Scientist: The site on this Streptomyces flavin reductase family protein combines an exposed strand with a neighboring helix. A nanobody has to satisfy polar backbone groups there while covering greasy side chains.

The target sequence is: MTFHPMPRGGVVGEVSRDGLAEPISGDGLAESTIVSDRFHRFMRTWATGITVVTTRRAERLFGCTVTAFASVSLRPALLLVSLGRGSRTLAAVQEQGVFAVNVLSEDAAALADRFATMPGDRFATVPHRLVEGVPVLEEAMATAVCRVHSAVPVADHMLVLGHPVEYGDFRESRPLLRFDGRTTTARSLSSP

The starting nanobody is: EVQLVESGGGLVKPGGSLRLSCAASGFTVSTYAMAWFRQAPGKEREFVSAIVIEGWTLYARSVKGRFTISRDNAKNSLYLQMNSLRAEDTAVYYCAANSNALVSVDSSNYQYWGQGTLVTVSS

Predicted structure:
Amino acid sequence: MTFHPMPRGGVVGEVSRDGLAEPISGDGLAESTIVSDRFHRFMRTWATGITVVTTRRAERLFGCTVTAFASVSLRPALLLVSLGRGSRTLAAVQEQGVFAVNVLSEDAAALADRFATMPGDRFATVPHRLVEGVPVLEEAMATAVCRVHSAVPVADHMLVLGHPVEYGDFRESRPLLRFDGRTTTARSLSSP
Amino acid sequence: EVQLVESGGGLVKPGGSLRLSCAASGFTVSTYAMAWFRQAPGKEREFVSAIVIEGWTLYARSVKGRFTISRDNAKNSLYLQMNSLRAEDTAVYYCAANSNALVSVDSSNYQYWGQGTLVTVSS
Repeated sequence: MTFHPMPRGGVVGEVSRDGLAEPISGDGLAESTIVSDRFHRFMRTWATGITVVTTRRAERLFGCTVTAFASVSLRPALLLVSLGRGSRTLAAVQEQGVFAVNVLSEDAAALADRFATMPGDRFATVPHRLVEGVPVLEEAMATAVCRVHSAVPVADHMLVLGHPVEYGDFRESRPLLRFDGRTTTARSLSSP
Repeated sequence: EVQLVESGGGLVKPGGSLRLSCAASGFTVSTYAMAWFRQAPGKEREFVSAIVIEGWTLYARSVKGRFTISRDNAKNSLYLQMNSLRAEDTAVYYCAANSNALVSVDSSNYQYWGQGTLVTVSS
């Protein structure tokens, strides 16, 4: 057990990692630890859904679990995902120009973990179909296939804006959530 | 003063190739987002391709696999290699840039524009 319990997004999608770069000067370890702890504490108060961003490069499928997902505008319809600049998924999004956002339901925690941590072929044994040349996960509660509209490098990430061009069927379910550094459900959060 | 000057347009037969160049001055191409747009007669200007810092690229669906965007930092220039040209590629091609490193299909996000170079694909 560590005495600095912080969200560990190191193997999860690029935006669930500790994104705080350590400035080093003089006795920087103490200052960096204090700043990093406050940033992580702040972020643990923010609840999100959980998505898997999926795409294809040549004949290979790529995907990673992403919590940095937001609606940006309605006219045009734009959404945002943040992906690490060294990510194979980002490189595949770049080459394909198309990606899917797969919103996960409360019963899909294993799928979220798989696309966050598993080395190798994350799509083995995962039901999916190709839409606009990219994989859409059959187990998702909602899916949108997007064309890349805009992108900008920021620090060690790329902010990618997508314009949805195809939606899958919507499945009525409670969402899978990320809160307090953990994957959880709305039912668990409503307990006193 | 920022300037963008396109060159390399001309008449080419279907299936042929052209290479467009955009010479930039007043800024360093490696620090800006750079793009190619095109405008056919009677149509709205449309996105062709863009490139940003570290070579992240984006292509319109209609040109993917046929066109290649690149830059030469030593010559402070942007290029568009156009292969397998079709009649539908006939347009005035424009070089564009913005200082905030935003790659976008939306032309309103680009601050600086060249004068354009005409590409005609015709038998």

Colleague: All structures and binding changes here are computed predictions, not measurements. Numbering runs sequentially along each chain, not by an antibody scheme. The nanobody's CDR3 loop pairs with the target strand at His149 and Ala151, while its CDR2 loop reaches the target helix around Leu90 and Gln94.

Scientist: In CDR3, Ala101 rests against target Pro153, and Ser104 hydrogen-bonds to target Ser150. Estimate whether Ala101 to Tyr with Ser104 to Leu improves, impairs or maintains binding.

Colleague: It likely impairs predicted binding. The mutant has no reliable pose, so its contacts are unknown. The larger side chains may crowd the strand, but their effects can't be separated.

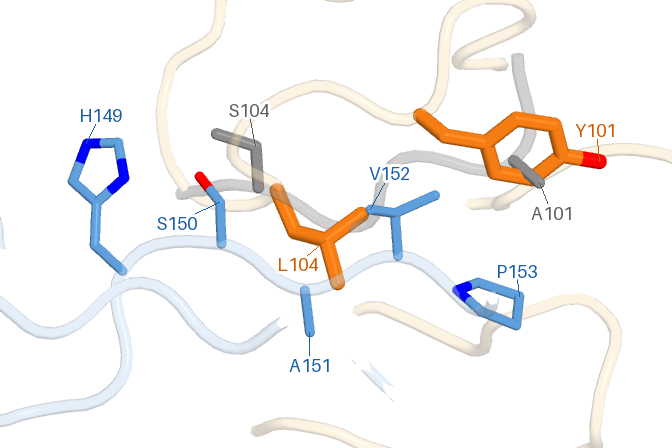
Ala101 to Tyr and Ser104 to Leu are overlaid on the earlier pose by target His149 through Pro153, with old side chains gray, new ones orange and target residues blue. Here and below, any dashes link polar atoms that lie close in one sampled model; the text goes by what most predictions agree on, which may be fewer bonds.

Scientist: Next to Ala101 and its contact with target Pro153, Leu102 touches target Val152, and Val103 bonds backbone to backbone with target Ala151. How do Ala101 to Val, Leu102 to Ala and Val103 to Trp look together?

Colleague: Poor; predicted binding deteriorates, and no dependable placement emerges. Reshaping three consecutive residues may disturb the strand pairing.

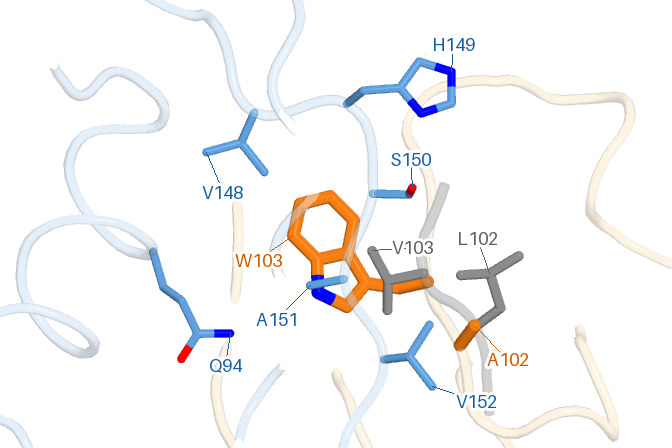
Val103 to Trp and Leu102 to Ala appear with target Gln94 and Val148 through Val152.

Scientist: Val105 lies against target His149, and their backbones share a hydrogen bond. Would the Val105 to Pro mutant bind less well than the current lead, still the starting design?

Colleague: Yes, it is predicted to bind less well, with an uncertain pose. Proline lacks an amide hydrogen and restricts the backbone, either of which could spoil the pairing.

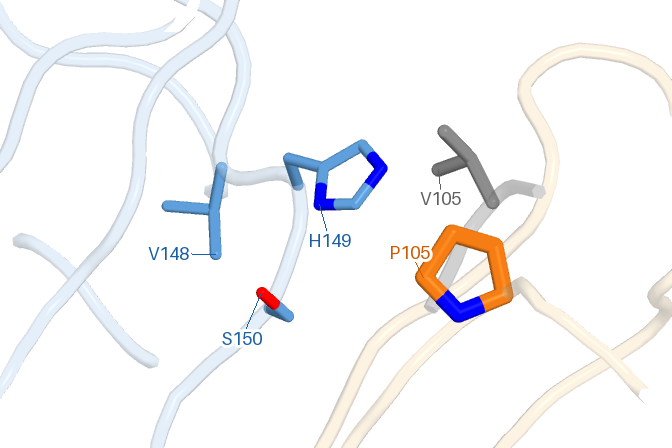
Val105 to Pro is shown beside target Val148, His149 and Ser150.

Scientist: In CDR2, Glu54 forms a salt bridge with target Arg85, and Trp56 nestles among target Leu90, Gln94, Ala151 and Met158. Would a mutant with Glu54 to Asp and Trp56 to Val outcompete the current lead?

Colleague: No, it is expected to lose, and its placement is unclear. Valine probably can't span helix and strand as the indole ring does, and aspartate has less reach than glutamate. Either could be responsible.

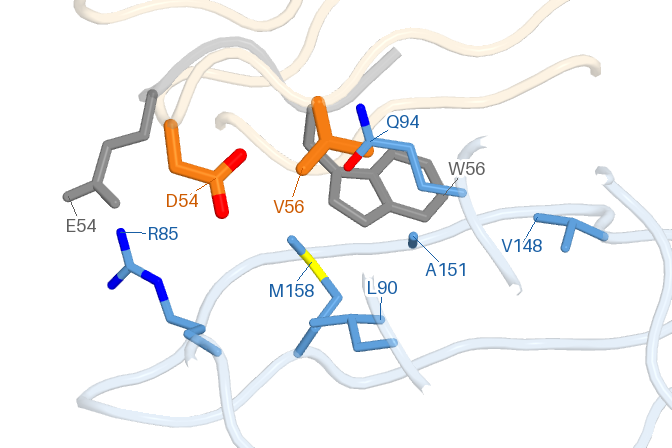
Trp56 to Val and Glu54 to Asp are overlaid on the earlier pose near target Arg85, Leu90, Gln94 and Met158.

Scientist: Back at Ser104, the hydrogen-bond partner of target Ser150, estimate what Ser104 to Trp alone does to binding.

Colleague: It likely impairs modelled binding. There is no trustworthy pose to inspect, but this result and the earlier leucine mutant both fit a position with little room.

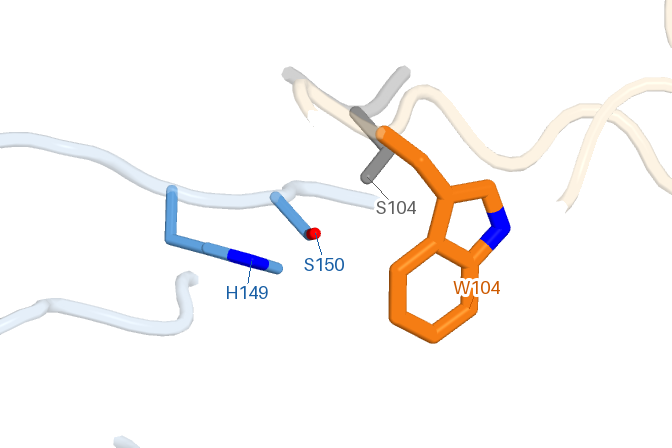
Ser104 to Trp is overlaid on the earlier pose beside target His149 and Ser150.

Scientist: Asn100 only grazes target Val152, while Leu102 sits against it. How does Asn100 to Trp with Leu102 to Gln look for binding?

Colleague: Promising: predicted binding improves, and this becomes the current lead. Trp100 still only grazes target Val152. Gln102 lies against target Ser150 and hydrogen-bonds to it, while the nanobody's Ser104 trades its own bond to that serine for simple contact. An amide plausibly suits the target's hydroxyl, though this mutant isolates neither edit.

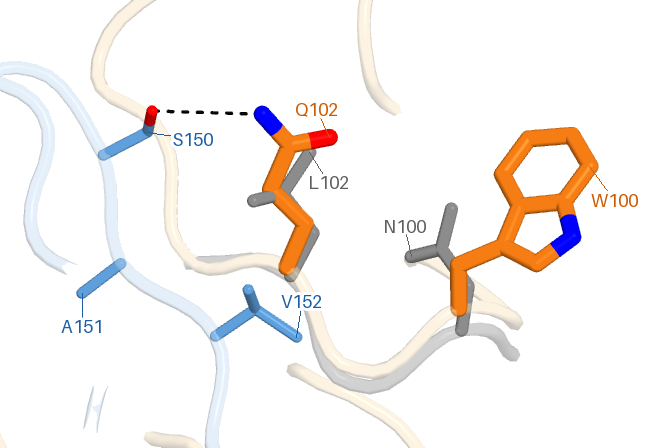
Leu102 to Gln and Asn100 to Trp appear with target Ser150, Ala151 and Val152.

Scientist: Ile53 touches target Pro153 and Met158. Gly55, through its backbone, and Thr57 both hydrogen-bond to target Gln94. Would a mutant with Ile53 to Leu, Gly55 to Ser and Thr57 to Ala bind less well than the current lead?

Colleague: No, it is predicted to bind better, and all three edits carry forward. Leu53 now contacts target Arg85 and Pro153, Ser55 keeps the backbone bond, and Ala57 merely brushes target Gln94. Leucine's shape may fit better here, and threonine's bond seems dispensable, but the gain belongs to the group.

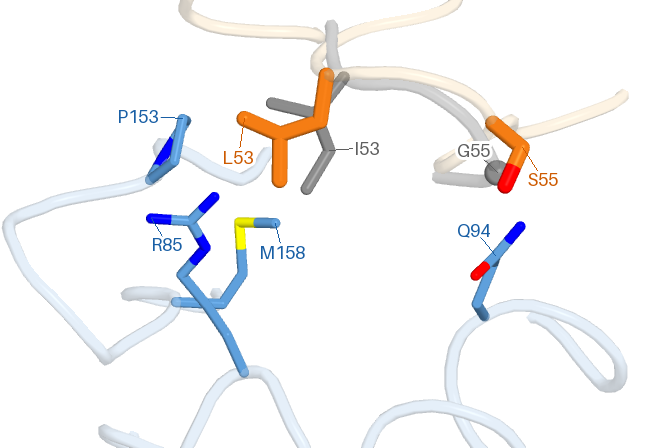
Ile53 to Leu and Gly55 to Ser appear with target Arg85, Gln94, Pro153 and Met158.

Scientist: Trp100 hardly reaches target Val152. Would the Trp100 to Asn mutant outcompete the current lead?

Colleague: Yes, in the predictions it plausibly would, so it takes over. The restored Asn100 makes the same faint contact, which leaves the gain unexplained. It does suggest that Gln102 was the useful half of the earlier pair.

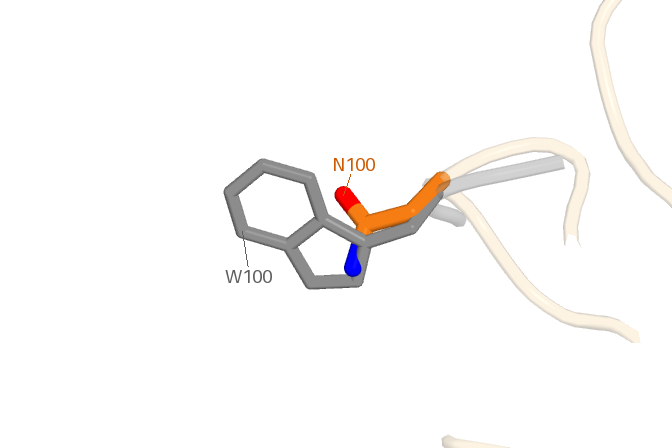
Trp100 to Asn is shown with no target residue close enough to draw.

Scientist: Ser55's backbone bonds to target Gln94, and Val105 pairs with and leans on target His149. Estimate the effect of Ser55 to Leu with Val105 to Thr.

Colleague: They likely impair predicted binding, and by a lot. Both backbone bonds survive, but Thr105 swaps valine's packing for another hydrogen bond to the backbone of target His149. Lost nonpolar contact or added bulk at 55 could be the cost.

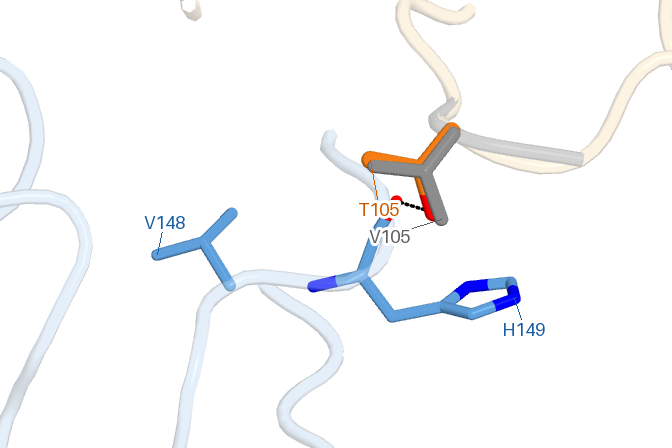
Val105 to Thr is shown beside target Val148 and His149.

Scientist: Leu53 touches target Arg85 and Pro153, and Ala101 meets the same proline. How does Leu53 to Gly with Ala101 to Leu look?

Colleague: Very poor; computed binding deteriorates sharply. Gly53 has no lasting contact, while Leu101 still touches target Pro153. Glycine probably leaves a gap and loosens CDR2, though the larger residue at 101 may also hurt.

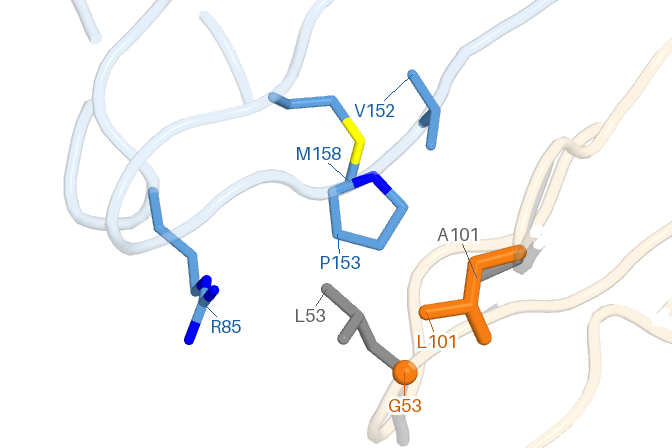
Ala101 to Leu and Leu53 to Gly appear with target Arg85, Val152, Pro153 and Met158.

Scientist: Val103 now rests on target Ala151 as well as bonding to its backbone. Would the Val103 to Pro mutant bind less well than the current lead?

Colleague: Yes, far less well by prediction, and it finds no convincing pose. As at 105, proline probably disrupts the backbone pairing that holds CDR3 along the strand.

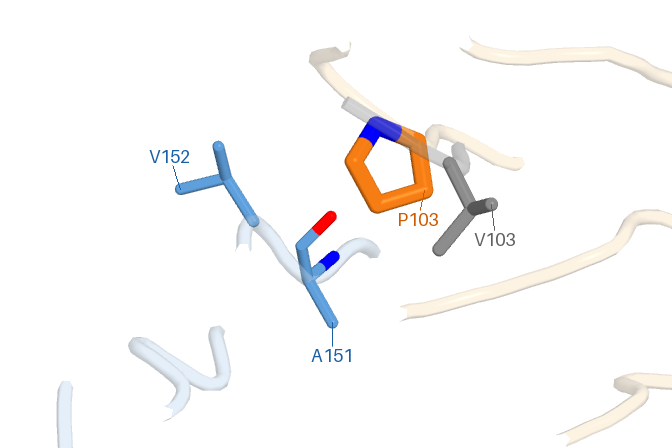
Val103 to Pro is overlaid on the earlier pose beside target Ala151 and Val152.

Scientist: Take Val105 again, with its packing and backbone bond at target His149. Would a mutant with only Val105 to Thr outcompete the current lead?

Colleague: No, it is expected to lose. Threonine again keeps the pairing and adds a hydrogen bond but gives up the packing. The two residues are similar in size, so nonpolar surface seems to matter. The larger loss when Leu55 accompanies this edit suggests that the leucine has its own cost.

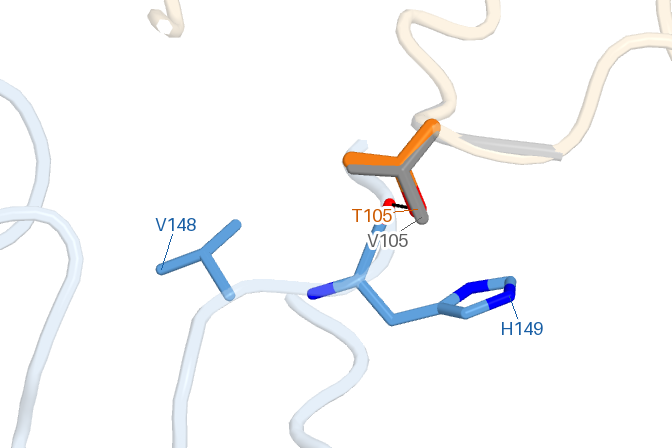
Val105 to Thr appears with target Val148 and His149.

Scientist: Ser55 bonds to target Gln94, Ala57 skims it, and Val105 lies on target His149. Estimate the effect of Ser55 to Trp, Ala57 to His and Val105 to Ser together.

Colleague: They likely impair modelled binding severely. Trp55 contacts target Leu90 and Gln94, His57's backbone bonds to that glutamine, and the nanobody's Trp56 gains contact with target Val160. Ser105 bonds as threonine does and likewise loses the packing. That loss, or strain in CDR2, may outweigh the added contacts.

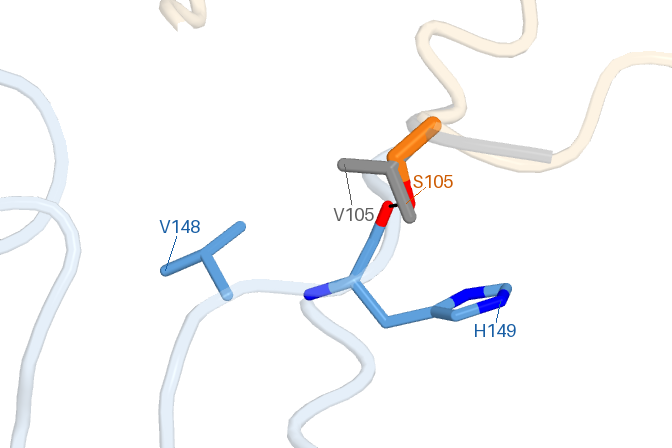
Val105 to Ser is shown beside target Val148 and His149.

Scientist: Asp106 makes only glancing contact with target His149. How does Asp106 to Gly look for binding?

Colleague: Very poor; predicted binding falls steeply. Gly106 has no stable contact, and the nanobody's Gln102 loses both its hydrogen bond and its packing with target Ser150. That distant effect suggests aspartate helps hold CDR3 in shape, whereas glycine lets it move.

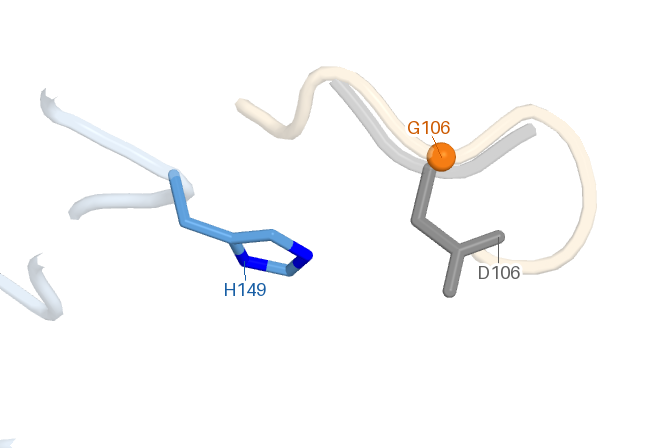
Asp106 to Gly is shown beside target His149.

Scientist: Ala57 just brushes target Gln94, as Asn109 does target His149. Would a mutant with Ala57 to Asn and Asn109 to His bind less well than the current lead?

Colleague: Yes, it is predicted to bind less well. Both new residues stay at the margin, and the nanobody's Gln102 gains contact with target Val152, so the contacts don't explain the decline.

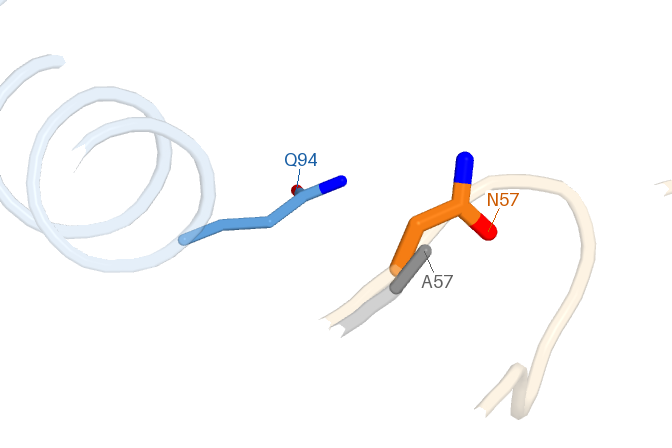
Ala57 to Asn is shown beside target Gln94.

Scientist: Which design ranks best overall?

Colleague: The one that differs from the start by Ile53 to Leu, Gly55 to Ser, Thr57 to Ala and Leu102 to Gln. Its predicted binding is far better than the start's, with moderate confidence in the interface.

Its sequence is: EVQLVESGGGLVKPGGSLRLSCAASGFTVSTYAMAWFRQAPGKEREFVSAIVLESWALYARSVKGRFTISRDNAKNSLYLQMNSLRAEDTAVYYCAANSNAQVSVDSSNYQYWGQGTLVTVSS

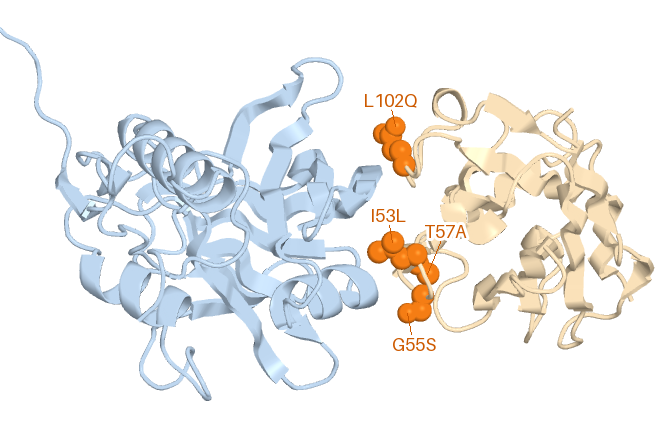
The final complex shows the target in pale blue and the nanobody in pale orange, with side chains that differ from the start as orange spheres.

Scientist: What does this target want from a binder?

Colleague: The predictions favor a CDR3 that pairs with the target strand, with Val103 opposite target Ala151 and a nonpolar Val105 opposite target His149. Around target Ser150 they favor a polar Gln102 and a small Ser104, with Asp106 apparently supporting the loop.

In CDR2, they favor a large aromatic Trp56 between helix and strand, an aliphatic Leu53 against target Arg85 and Pro153, and a small residue at 55 whose backbone bonds to target Gln94. The starting salt bridge from Glu54 isn't among the final contacts. The nanobody's Val52, Leu58, Arg61 and Lys64 also touch the target, but their preferences are untested.

The predictions disfavor proline at 103 or 105, hydroxyl side chains at 105, bulk at 104 and glycine at 106. Bulk at 55 or 101 and shrinking 53 or 56 also look unfavorable, though that evidence comes only from combined edits.